Designing a minibinder for a DUF2786 domain-containing protein

The target is a DUF2786 domain-containing protein from Alphaproteobacteria.

Target sequence: MDQMNAGDYERLLKLINMLGSDSDGEVLNATTAINRLLNAHGLAWSDILLPRKLLPVRANAPEEADAAAPVDPETVGPPPLGQATPQQMYDLLLASGNVSVDAKRDIRRLADAIKGGRLTPSARGELQTMYNYAILRRTRI

Starting binder sequence: SNWINYKPGIWMREITVNGRTYYVYRLEENGNIVVFVRPKKLGPAESEDDLVKNSEMLFFRRDGDKLKLFSADDIPKDLKDAVVKAVQ

A model of the two together, with the target as the first chain:
Amino acid sequence: MDQMNAGDYERLLKLINMLGSDSDGEVLNATTAINRLLNAHGLAWSDILLPRKLLPVRANAPEEADAAAPVDPETVGPPPLGQATPQQMYDLLLASGNVSVDAKRDIRRLADAIKGGRLTPSARGELQTMYNYAILRRTRI
Amino acid sequence: SNWINYKPGIWMREITVNGRTYYVYRLEENGNIVVFVRPKKLGPAESEDDLVKNSEMLFFRRDGDKLKLFSADDIPKDLKDAVVKAVQ
């Protein structure tokens, strides 16, 4: 969603708020202006009304406590993002057949930082992103 | 731009590699770019889960004004290089 600059996005929000007006003329004018703004950026209404964060959550950390109970060791799935520690994500990525040998080599470079609690925000984000897609999203039914 | 909005937050483009068409989908998560590559567009009955489960994935970090690959599924080098170029 980075094809609209901040100024146009702010204008879009003001126009959307005008749709709550009691004035039919104001609502029509706002609707027309929104259509024009969206068309100028190649967007549809669905592109702004259904942000990815609001779509039905499948791997978005649901209340992690709810996702963990009840837990049976023989049927335990991988921990959700909100519950998975860097060490857990590391171990699961290395054990996974869905992660290439080259990717595992890169992940192993993080071992000391994970062990020492010195994982940078950037490296933590990379680890979380790989875990979410290669482990959580790809193995969930 | 060659990127079109497939769904909120997910962009798609076509690329051609050795005469074959591939469909490249990309999204952003935590400042990283996740890319999915497949030989066929997602159909109307398919979802984001089908994209994740049935596509080759590549992961990029931002490095200045470039995207740097930090992980990828095992795919032919020509295809991988074309995808790396296409996301820049």

Every structure and binding outcome here is a computed prediction, and none comes from an experiment.

1. What happens when the binder changes from E to T at position 48 and F to K at position 70? Predicted binding is far weaker, so the starting design remains the incumbent, the best so far. Binder E48 forms a salt bridge with target R137, while F70 rests against target E126 and M130. The variant cannot be placed reliably, but losing a charge pair, an aromatic contact or both is a plausible cause.

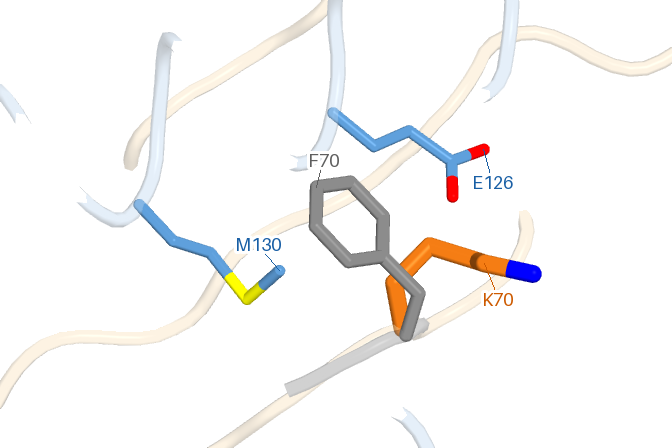
F to K at position 70, overlaid on the incumbent's pose near target E126 and M130, with the old side chain gray, the new one orange and target residues blue. Throughout, dashed lines are the polar contacts of just the one model drawn; the discussion ignores those that don't recur across predictions.

2. How about F to I at position 36 with D to P at position 73? The pair is expected to hurt. In the incumbent, F36 touches target Y133 and the loop residue D73 pairs with target R138. Isoleucine lacks the ring, and proline removes the charge while constraining the backbone. Either could matter, though there is no dependable pose to inspect.

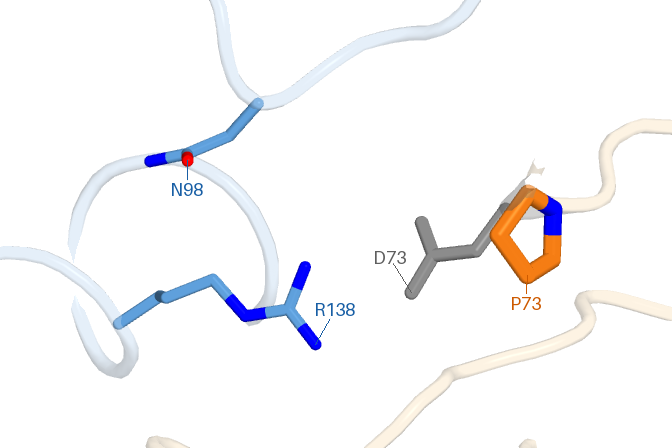
D to P at position 73, overlaid on the incumbent's pose near target N98 and R138.

3. What comes of E to F at position 48 and D to N at position 73? Predicted affinity decreases. The binder shifts, with F48 lying against target R137 and N73 hydrogen bonding to the backbone of target R140. These contacts replace salt bridges to target R137 and R138, and apparently do not make up for them.

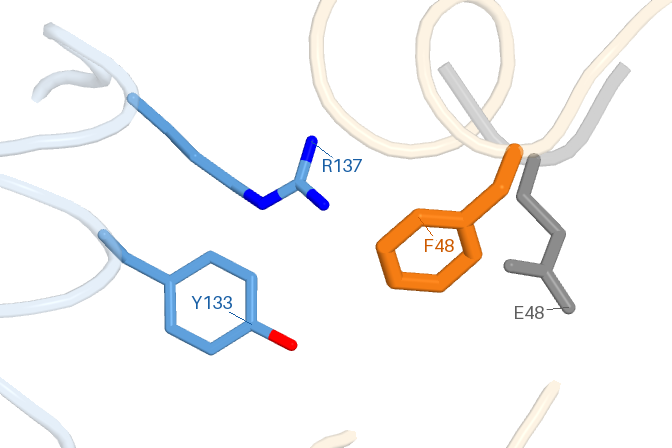
E to F at position 48 beside target Y133 and R137, with the old binder overlaid on the new pose.

4. How does the binder fare with S to H at position 71 and D to Q at position 73? Predicted binding is stronger, and this variant becomes the incumbent. In a shifted pose, position 71 trades target M130 for A103 and I141. Binder Q73 gives up the salt bridge to target R138 but hydrogen bonds to the R140 backbone and touches I141. Closer packing around the target's C-terminus may explain the gain, though neither substitution is tested alone.

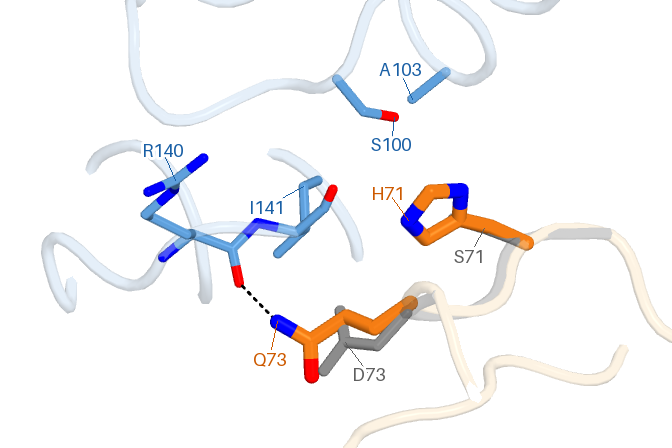
S to H at position 71 and D to Q at position 73 among target S100, A103, R140 and I141, with the old binder overlaid on the new pose.

5. What do N to S at position 5 and E to V at position 28 do? Predicted affinity is about the same, and the incumbent stays. The pose moves and position 5 loses its contact with target Y9, seemingly at little cost. Position 28 has no lasting contact with the target as either residue.

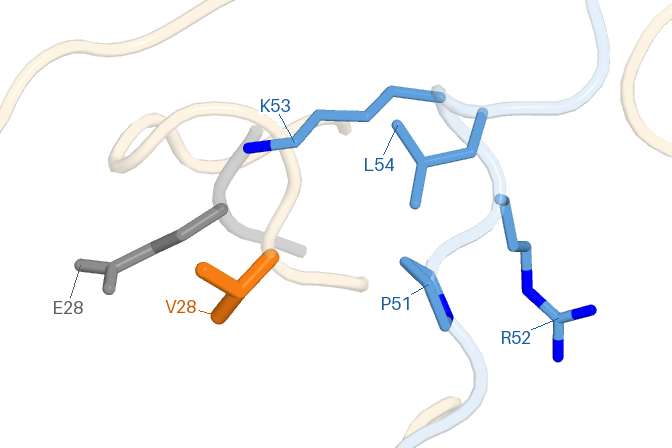
E to V at position 28, with target P51, R52, K53 and L54.

6. What follows from E to D at position 29 and Q back to D at position 73? Predicted affinity increases, and both are carried forward. The shorter acid at 29 moves its hydrogen bonding from target N132 and Y133 to T129, while still touching Y133. Binder D73 recovers its salt bridge with target R138. As the pose shifts, binder R61 gains a bridge to target D106 and binder E48 loses its bridge to target R137, so the benefit may be spread across the interface.

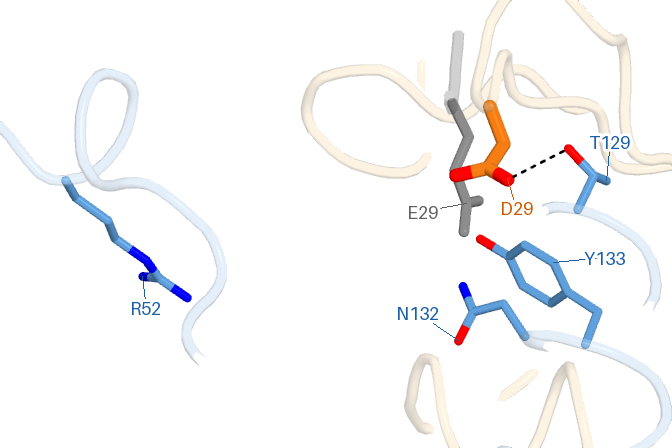
E to D at position 29, with target R52, T129, N132 and Y133.

7. How do V to L at position 34 and F to T at position 59 play out? By the model, this variant is much less likely to bind, and its placement is uncertain. The incumbent's V34 and F59 both meet target Y133, with F59 also covering target M130. Leucine may crowd the tyrosine, while the small, polar threonine may leave a gap in the hydrophobic packing.

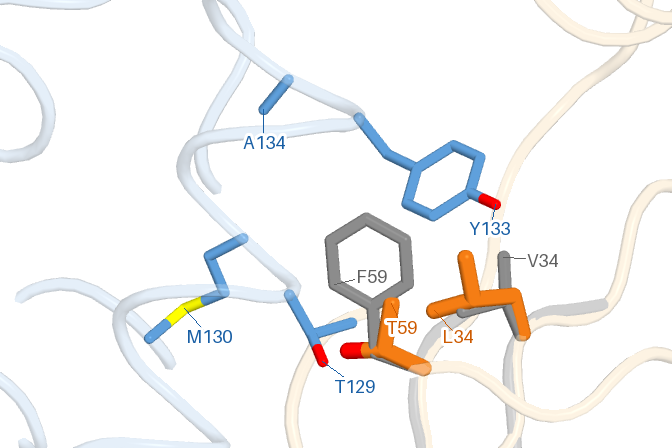
V to L at position 34 and F to T at position 59, overlaid on the incumbent's pose near target M130 and Y133.

8. And V to K at position 34 with M to F at position 57? Predicted affinity drops sharply. Binder V34 and M57 both contact target Y133, and M57 also lies against target R138. No convincing pose emerges, but lysine would bring a charge into a nonpolar cluster, and a rigid ring may not fit where flexible methionine does.

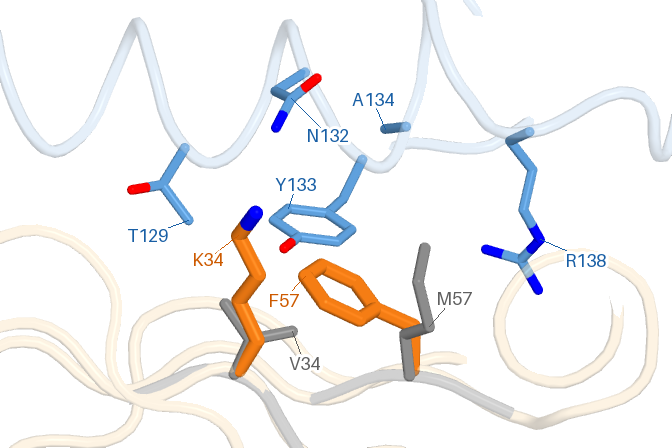
V to K at position 34 and M to F at position 57, overlaid on the incumbent's pose near target Y133 and R138.

9. What is the effect of K to F at position 53 and M to I at position 57? Together they are expected to hurt a great deal. In the incumbent, binder K53 touches target T139, and M57 spans target Y133 and R138. The shorter, branched isoleucine may fail to cover that span, although without a trustworthy pose the new phenylalanine cannot be cleared of blame.

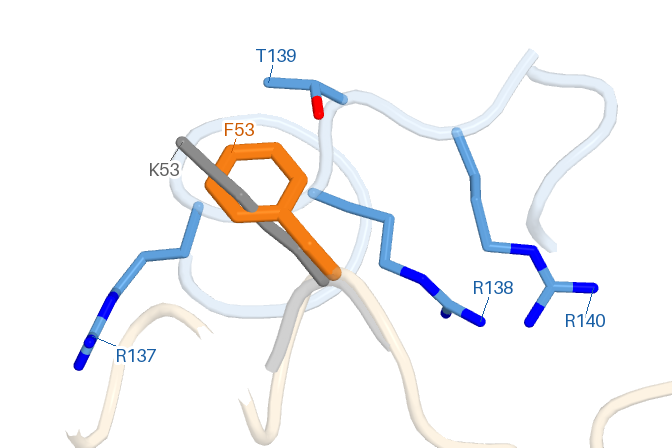
K to F at binder position 53, overlaid on the incumbent's pose near target R137, R138, T139 and R140.

10. What about M to Q at position 57 and R to N at position 61? Predicted binding is weaker. In a shifted pose, binder Q57 keeps methionine's partners and adds a hydrogen bond to the backbone of target Y133. Binder N61 hydrogen bonds to target E126, but arginine's salt bridges to target D106 and E126 are gone. That lost charge pairing, or the cost of burying a polar amide at 57, may outweigh the new contacts.

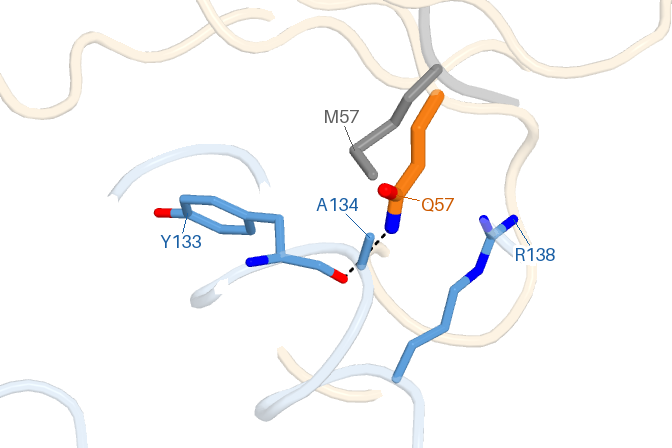
M to Q at position 57, with target Y133, A134 and R138.

11. Where do V to Q at position 52 and D to Q at position 73 lead? Predicted binding is essentially unchanged, so neither is kept. Binder Q52 stays against target Y133 and swaps contact with R137 for a hydrogen bond to T139. Binder Q73 again leaves target R138 for R140 and I141. As the pose moves, binder E48 regains target R137 while binder R61 loses target D106, and the exchanges appear to cancel.

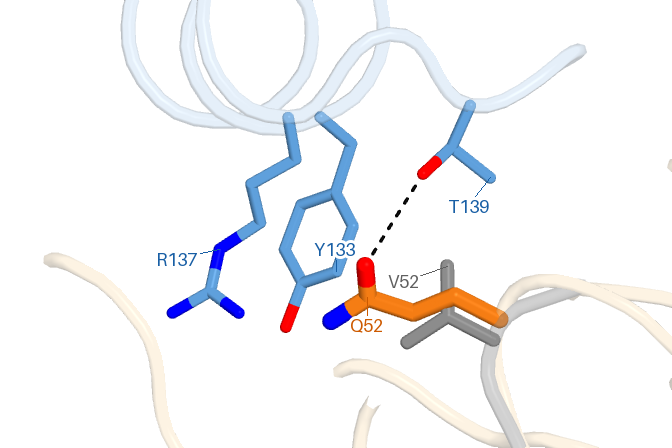
V to Q at position 52 beside target Y133, R137 and T139, with the old binder overlaid on the new pose.

12. How does the design respond to V to W at position 52 and M to E at position 57? It is far less likely to bind, by the model, and has no reliable pose. Both original side chains give nonpolar cover to target Y133, with V52 also meeting target R137. Tryptophan may be too bulky here, and glutamate may be costly to bury even with target R138 nearby.

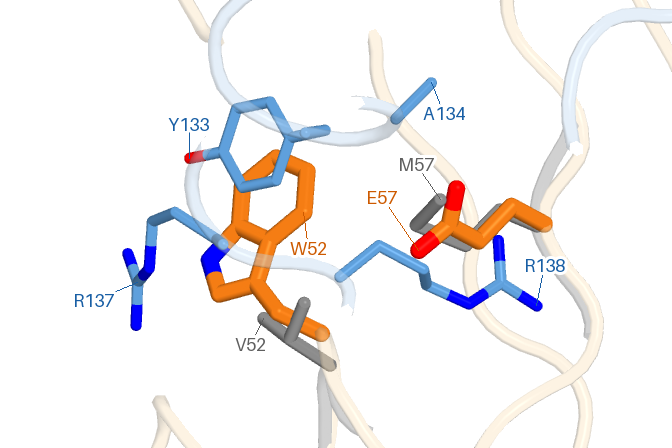
V to W at position 52 and M to E at position 57, overlaid on the incumbent's pose near target Y133, R137 and R138.

13. What if M to I at position 57 comes with H to A at position 71? Predicted affinity decreases greatly. Binder I57 still reaches target R138 but no longer Y133. The incumbent's H71 nestles against target V99 and S100 and hydrogen bonds to S100, whereas alanine only touches target M130. Both losses could contribute, as could the broken salt bridge between binder R61 and target D106.

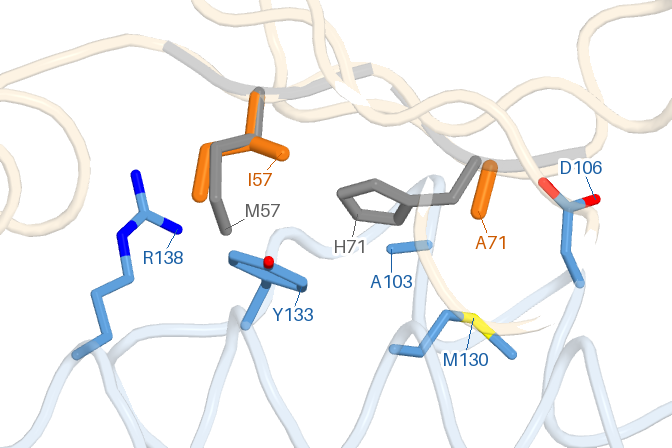
M to I at position 57 and H to A at position 71 near target M130, Y133 and R138, with the old binder overlaid on the new pose.

14. What results from N to L at position 5 and D to M at position 29? The pair is expected to help, and the variant takes over as incumbent. Binder N5 has no stable target contact at this stage, but L5 meets target M4 and Y9 and forms a backbone-to-backbone hydrogen bond with M4. Binder M29 loses the side-chain hydrogen bond to target T129, keeps the one from its backbone, and lies along target T129, N132 and Y133. Added nonpolar contact at either site could account for the gain.

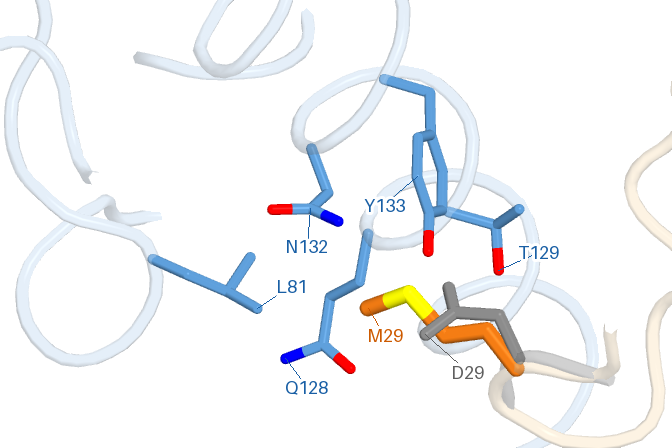
D to M at position 29 beside target T129, N132 and Y133, with the old binder overlaid on the new pose.

15. How do N to T at position 30 and D to W at position 49 fare? Predicted binding is much weaker. The incumbent's N30 hydrogen bonds to target Q128 and the G125 backbone, while its D49 forms salt bridges with the target's K53 and R137. The variant's pose is unresolved, but tryptophan cannot supply that charge, and threonine may lack asparagine's reach.

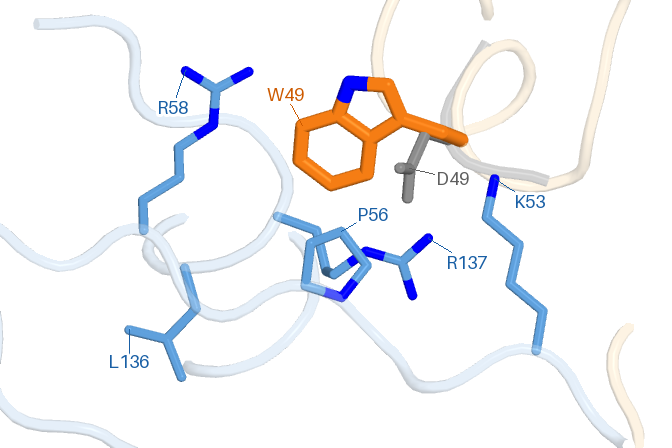
D to W at position 49, overlaid on the incumbent's pose near target K53, L136 and R137.

16. What happens with W to S at position 11 and M back to D at position 29? Predicted affinity decreases, and the incumbent stands. Binder W11 covers the target's N5, A6 and Y9, none of which serine holds. Binder D29 restores a side-chain hydrogen bond to target T129 but gives up packing against T129 and N132, and neighbouring binder N30 loses its hydrogen bonds to the target. Either substitution could be responsible.

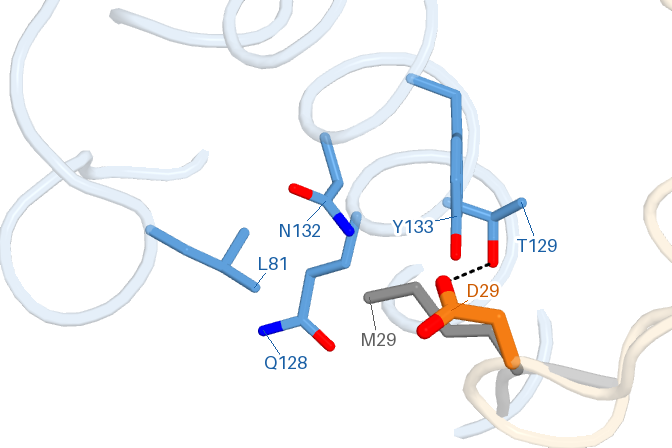
M to D at position 29, with target Q128, T129, N132 and Y133.

The best design overall is variant 14, whose predicted binding is far stronger than the starting design's. Its net substitutions are N to L at position 5, E to M at position 29 and S to H at position 71.

Final binder sequence: SNWILYKPGIWMREITVNGRTYYVYRLEMNGNIVVFVRPKKLGPAESEDDLVKNSEMLFFRRDGDKLKLFHADDIPKDLKDAVVKAVQ

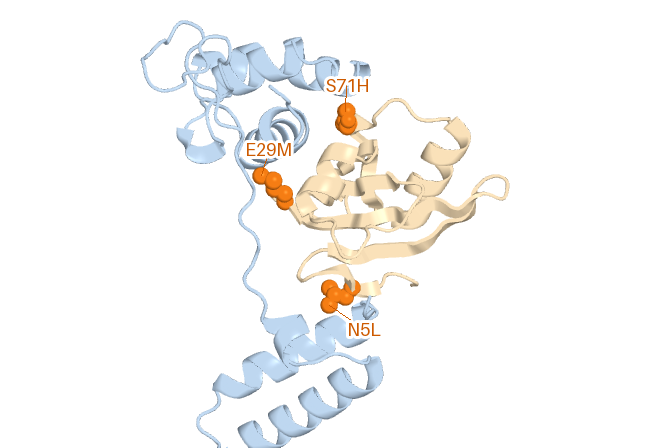
The final complex, with the target pale blue, the binder pale orange and side chains that differ from the start as orange spheres.

What does this target want from a binder? Because the substitutions come in pairs, preferences at single positions are inferences. The predictions favor a nonpolar cradle for target Y133, built from binder L27, M29, V34, F36, V52, M57 and F59, with F59 and F70 covering target M130. Methionine looks especially well suited to position 57, since every variant that replaces it has weaker predicted binding.

Around that core, the predictions favor complementary charges: binder D49 for target K53 and R137, D73 for target R138, and R61 for target D106 and E126. Position 73 has some latitude, as glutamine there finds other partners. They also favor hydrogen-bonding side chains, with binder H71 at target S100 and binder N30 at target G125 and Q128, and large hydrophobic ones, binder L5 and W11, against the target's N-terminal segment.

The predictions argue against crowding positions 34 and 52, putting charge at 34 or 57, shrinking the rings at 11, 36, 59 and 71, replacing the ring at 70 with a charge, and removing the charges at 49 and 61.